The starting design is a 69-residue minibinder that lays two helices, and the loop between them, against its target, the Na+-translocating membrane potential-generating system MpsC domain-containing protein from Clostridiaceae.

Target sequence: MLSKERSKILKIVDEVYKYFIEHTHTCHITSTIDFNEAETNIKFKVRLKDKKEMQDVIEHLDKLFSVQRYREVEELYWNLTGDCYTSDETNLVGMMVDDFKIEAEDEVLRLYLVRRR

Starting design: SEELRRLMRKAYERGDKALAKFLIKAIVAEQLGDYEIFEQEPPESKDEELGKEVKELLRQLAEEAKANQ

All structures and binding effects here are computed and would need to be confirmed by experiment.

On the binder's first helix, R5, M8, R9 and Y12 follow the target from Y70 to L80. On the second, I24, I27, V28 and L32 cover a largely hydrophobic target surface that includes L64, V67, V73, L76 and L92. Salt bridges join binder R9, K17 and K21 to target E72, D83 and E89, respectively.

Round 1 makes Q31F and L32P in the second helix. Binder Q31 touches target V67 and hydrogen-bonds to the backbone of Q68, while L32 rests on target K63, L64 and V67. The predicted effect on binding is detrimental. No reliable pose emerges, but proline may disturb the helix, and phenylalanine cannot supply the side-chain hydrogen bond.

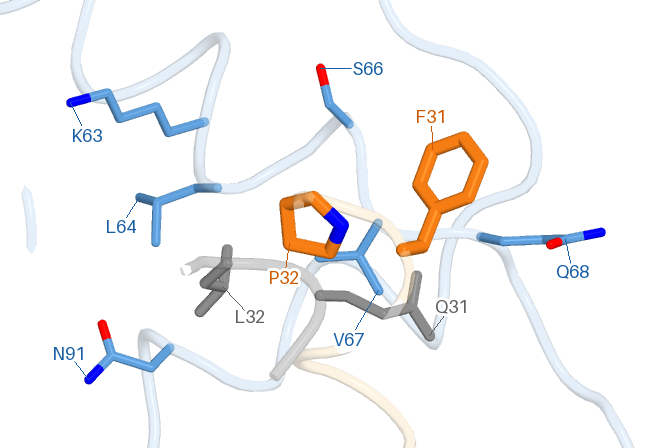
Q31F and L32P, with old side chains in gray, new ones in orange, and target residues including K63, V67 and Q68 in blue. Throughout, dashed lines are the polar contacts of just the one model drawn; only those that persist from model to model count as bonds in the text.

Round 2 pairs Q31F with K25M, replacing a second-helix lysine that leans on target L92. Carrying both, the binder is predicted to bind worse than the running best. Its placement is uncertain. Losing the glutamine's hydrogen bond could explain both rounds so far, although neither isolates it.

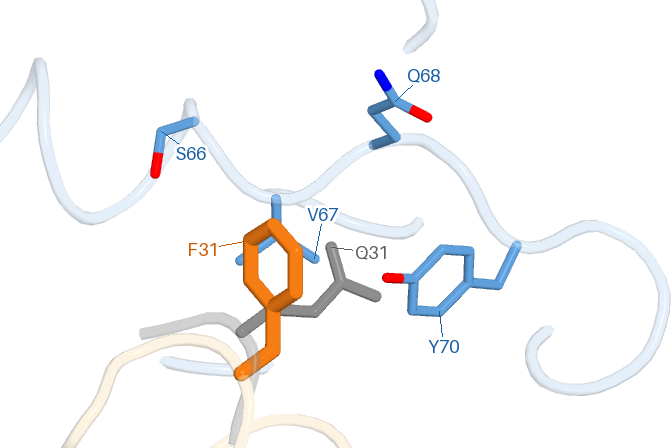
Q31F beside target S66, V67, Q68 and Y70.

Round 3 combines A20V and L32E in the second helix. A20 only grazes target L80, whereas L32 covers the patch around target L64 and V67. Next to the running best, this variant is expected to bind worse. There is no trustworthy pose to inspect, though a carboxylate would plausibly suit that nonpolar patch poorly.

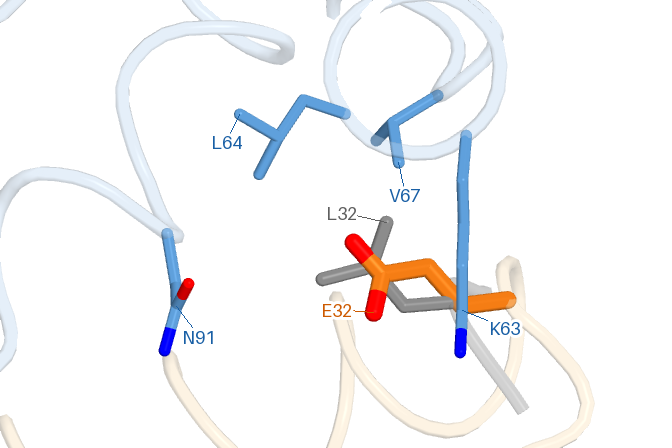
L32E with target K63, L64, V67 and N91.

Round 4 introduces Y12L and I27V. Binder Y12 lies against target L76, N79 and L80, hydrogen-bonding to N79, and I27 meets target V73. The computed effect on binding is strongly detrimental. Both substitutions remove bulk from the interface, but without a dependable structure the cause remains open.

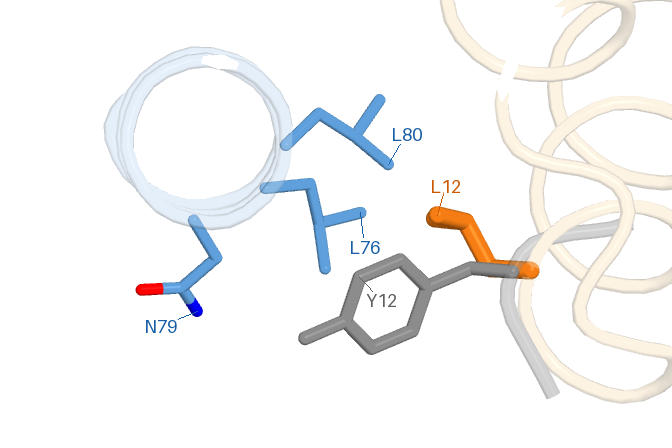
Y12L near target L76, N79 and L80.

Round 5 replaces the same tyrosine through Y12I and adds I24W, where the isoleucine nestles among target V73, L76 and Y77. With these substitutions, the binder is predicted to bind worse than the running best, still the starting design. The pose is again unresolved. Tryptophan may be too large for this central site, though Y12I could also contribute.

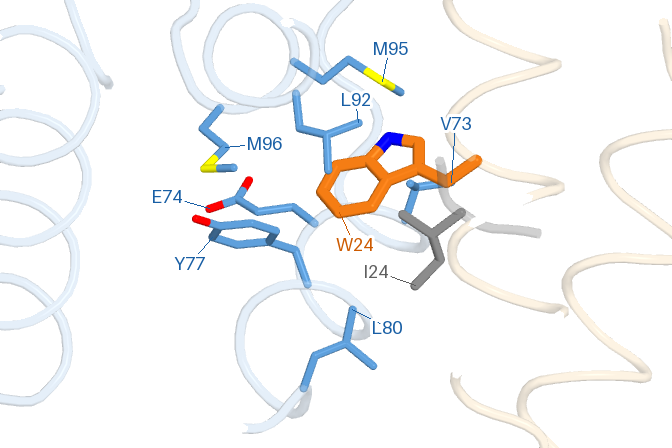
I24W among target residues including V73, Y77, L92 and M95.

Round 6 makes K25F alone, at the lysine whose partner is target L92. Compared with the running best, the variant is predicted to bind far better, and K25F is carried forward. The ring keeps L92 and reaches target Y85, S87 and E89, while binder K21 gains a hydrogen bond to the Y85 backbone. A broad aromatic face probably supports this target loop better than a slender, flexible lysine does.

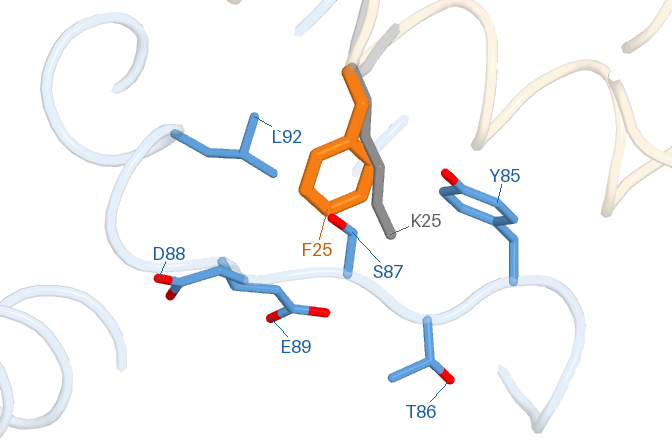
K25F beside target Y85, S87, E89 and L92.

Round 7 brings R5F in the first helix and E44A in a loop. In the running best, R5 touches target V73, and E44 has no lasting partner on the target. The modelled effect on binding is favorable, and both are kept. F5 lies against target Y70 as well as V73, while A44 stays unengaged. Aromatic packing is the likelier explanation, but removing a negative charge may also matter, and binder Q40 picks up a hydrogen bond to target Y85.

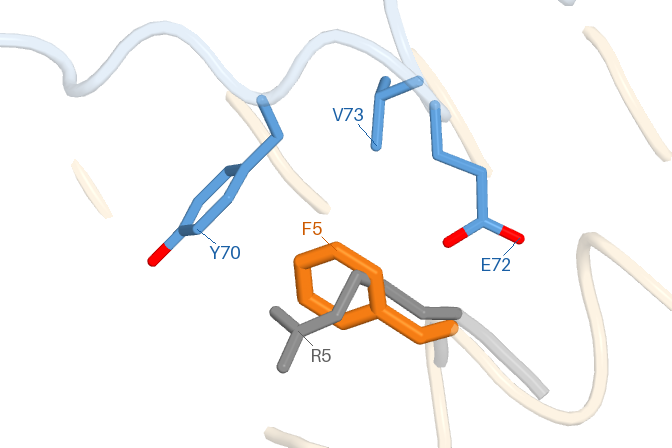
R5F with target Y70, E72 and V73.

Round 8 tries Y12S and L32M. Y12 covers target L76, N79 and L80; L32 now touches target K63, L64, V67 and N91, with a backbone hydrogen bond to K63. Carrying the pair, the binder is expected to bind better than the running best, and it takes that place. S12 retains only L76, and M32 keeps its packing with K63, L64 and V67. Binder Q40 loses its hydrogen bond, but M8, I24 and F25 gain target E72, L92 and D88, respectively. Since the substituted sites themselves lose contacts, the benefit may come from the helices settling differently, and neither substitution can be credited alone.

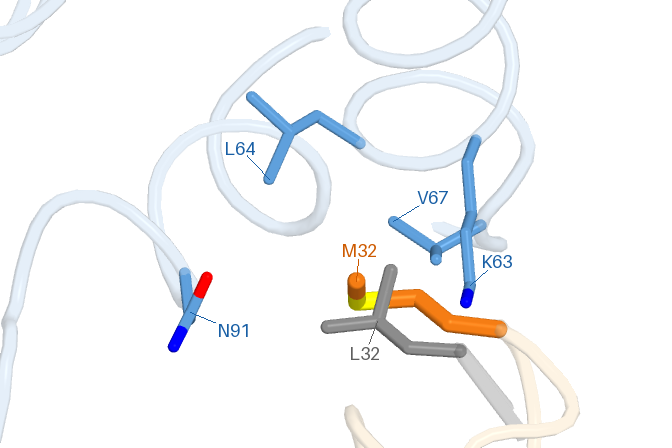
L32M near target K63, L64, V67 and N91.

Round 9 makes Q40I, at a binder loop residue that just brushes target Y85. Next to the running best, the variant is predicted to bind about equally well, and Q40 stays. Isoleucine makes the same glancing contact, suggesting that this position contributes little.

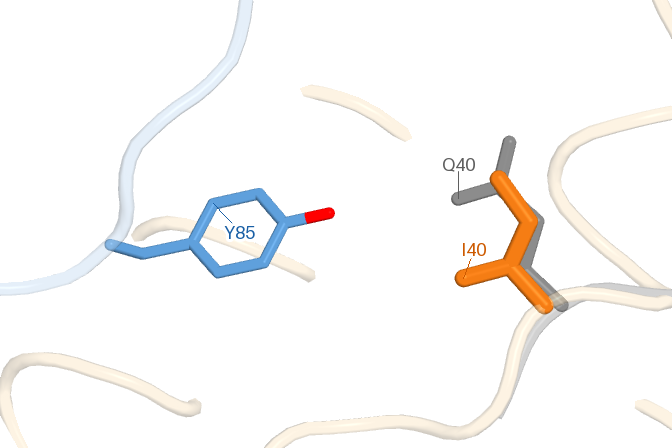
Q40I and target Y85.

Round 10 combines K21Q in the second helix with P43E in a loop. K21 lies along target L80, C84 and Y85, hydrogen-bonds to the Y85 backbone and forms a salt bridge with E89; binder P43 also rests on Y85. The predicted effect on binding is severely detrimental. Q21 keeps only its packing with Y85, E43 hardly reaches that residue, and binder F25 loses it. The hold on the target loop seems to loosen, perhaps aggravated by a more negative binder surface near an acidic region.

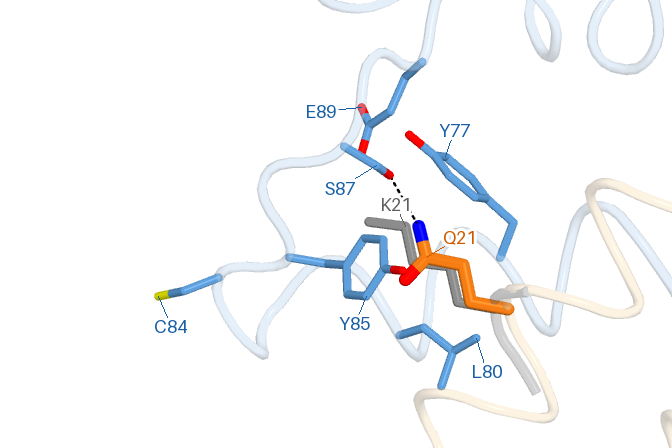
K21Q with target residues including L80, C84, Y85 and E89.

Round 11 makes M8V and M32E. M8 spans target E72, V73 and L76, and M32 covers target K63, L64 and V67. With both changes, the binder is computed to bind far worse than the running best. V8 reaches only L76, and E32 loses L64. Valine is probably too short to replace methionine here, and glutamate may again be costly beside nonpolar side chains.

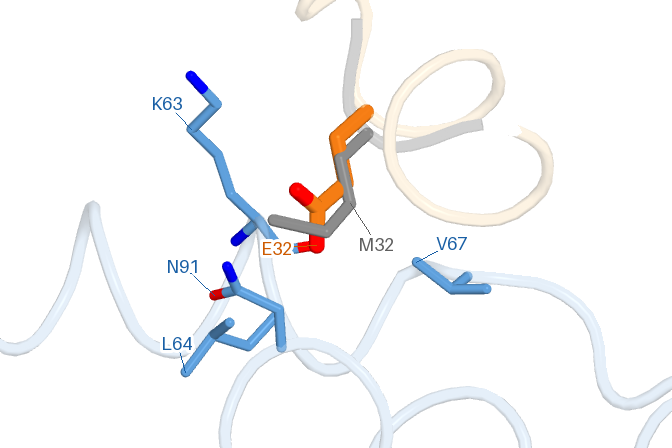
M32E beside target K63, L64, V67 and N91.

Round 12 pairs M8V with K21E, changing the methionine over target V73 and the lysine that bridges to target E89. Against the running best, this variant is predicted to bind far worse. V8 again holds only L76, and E21 touches only target C84. The charge reversal likely turns attraction to E89 into repulsion, although its cost cannot be separated from that of M8V.

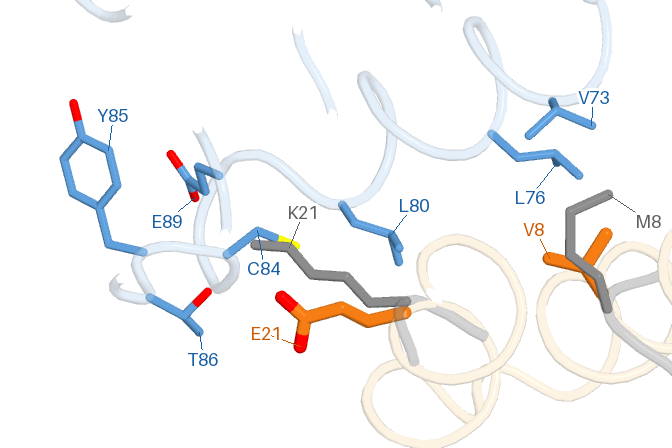
K21E and M8V with target residues including V73, L76, C84 and E89.

Round 13 introduces S12T and I24A. S12 touches target L76, while I24 sits among target V73, L76, Y77 and L92. The computed effect on binding is strongly detrimental. The binder cannot be placed with confidence. Alanine would plausibly leave a hollow in the hydrophobic center, though threonine's branching may also be unfavorable in the first helix.

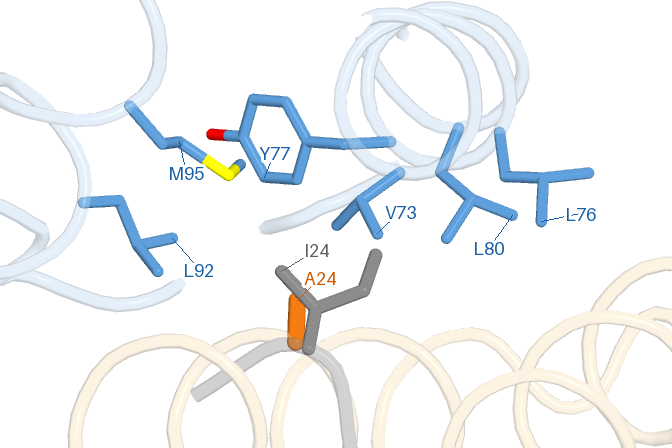
I24A among target residues including V73, L76, Y77 and L92.

Round 14 makes the reversion F25K, where the ring contacts target Y85, S87, D88, E89 and L92. Carrying lysine again, the binder is predicted to bind worse than the running best. K25 keeps L92 and hydrogen-bonds to S87, but the wider packing disappears, and binder K21 lets go of Y85. This mirrors round 6 and suggests that the ring helps its neighbor engage the loop.

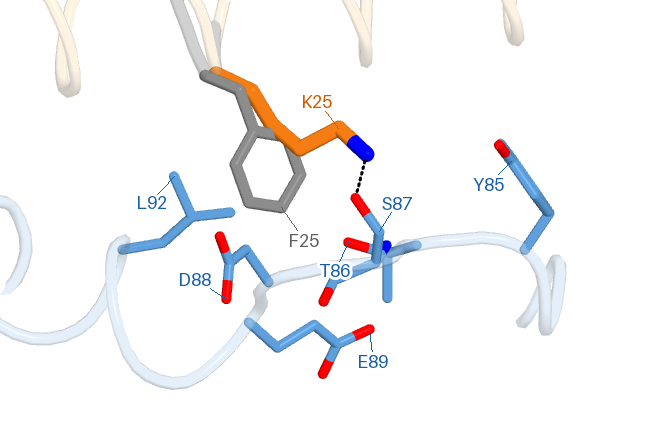
F25K near target Y85, S87, D88, E89 and L92.

Round 15 tests M32H, at the methionine lying over target K63, L64 and V67. Next to the running best, the variant is expected to bind about equally well, so M32 remains. Histidine preserves those contacts and adds a hydrogen bond to the L64 backbone. The site apparently tolerates some polarity, provided the patch stays covered.

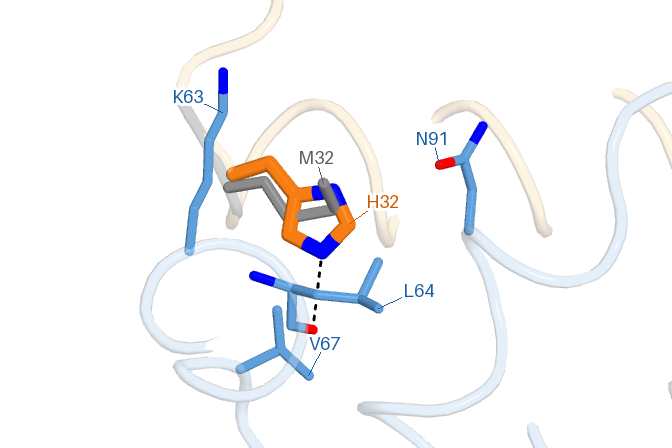
M32H with target K63, L64, V67 and N91.

Round 16 combines A20Y and P43Q. A20 now just skims target L76, and P43 rests against target Y85. The predicted effect on binding is detrimental. Y20 gains packing with target L76 and L80 and a hydrogen bond to the L76 backbone, yet binder Q43 and K21 both lose Y85. The new contacts apparently fail to repay the loss at the loop, which either substitution could cause.

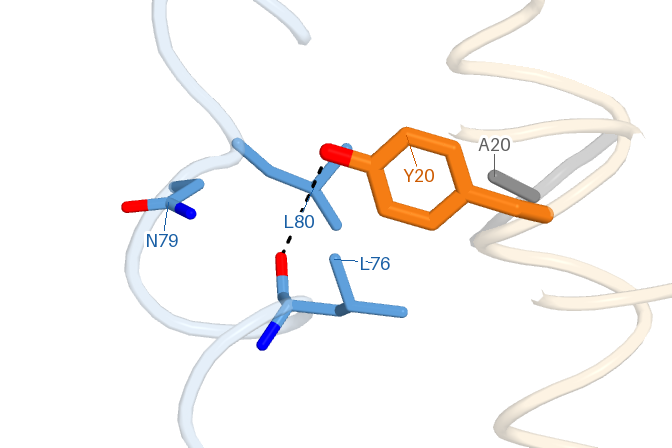
A20Y beside target L76, N79 and L80.

Round 17 makes R9L and S12K in the first helix. R9 forms a salt bridge with target E72, and S12 touches target L76. With this pair, the binder is modelled to bind worse than the running best. L9 finds no stable partner, K12 still meets L76, and the contact with E72 passes from binder M8 to F5. The missing salt bridge is the simplest explanation, though it is not tested alone.

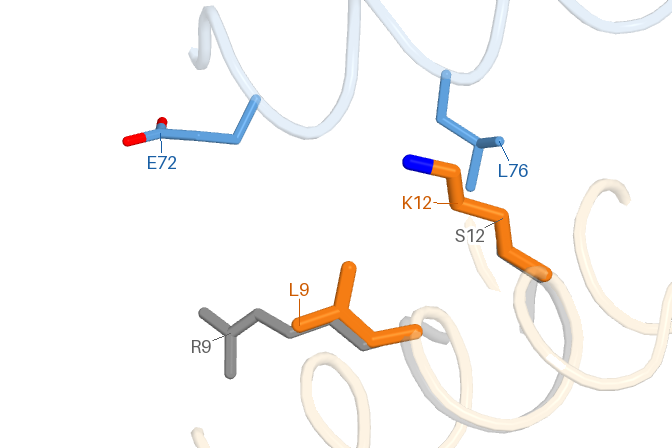
S12K and R9L with target E72 and L76.

The best design overall is the one from round 8, carrying R5F, Y12S, K25F, L32M and E44A. It is predicted to bind far better than the start, and its interface is modelled with confidence.

Final design: SEELFRLMRKASERGDKALAKFLIFAIVAEQMGDYEIFEQEPPASKDEELGKEVKELLRQLAEEAKANQ

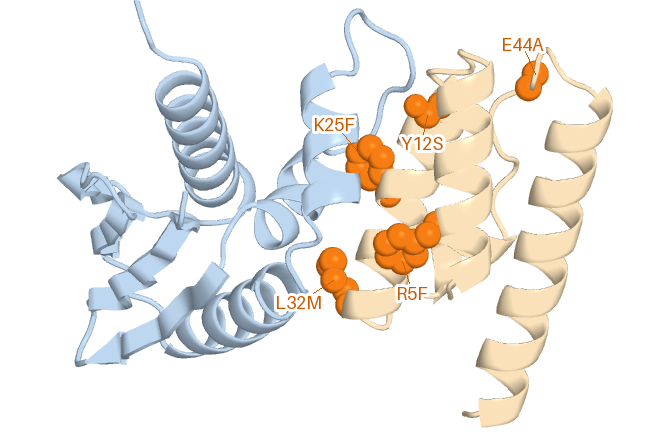
The whole final complex, with the target in pale blue, the binder in pale orange, and side chains that differ from the start as orange spheres.

The predictions favor a binder that covers the target's hydrophobic helical surface while holding the loop around target Y85. The clearest preference, isolated in both directions, is for phenylalanine over lysine at binder position 25. Paired substitutions suggest keeping lysine at 21 for target E89 and the Y85 backbone, proline at 43 against Y85, and a medium-sized hydrophobic residue such as isoleucine at 24.

With the same caution, they favor phenylalanine at binder position 5, methionine at 8, arginine at 9 for target E72, and glutamine at 31 for the target Q68 backbone. Serine suffices at 12, and methionine or histidine serves at 32. They argue against acidic residues at 21 and 32, proline at 32, shortening 8, making 24 much smaller or larger, and gaining contacts elsewhere at the expense of the target's Y85 loop.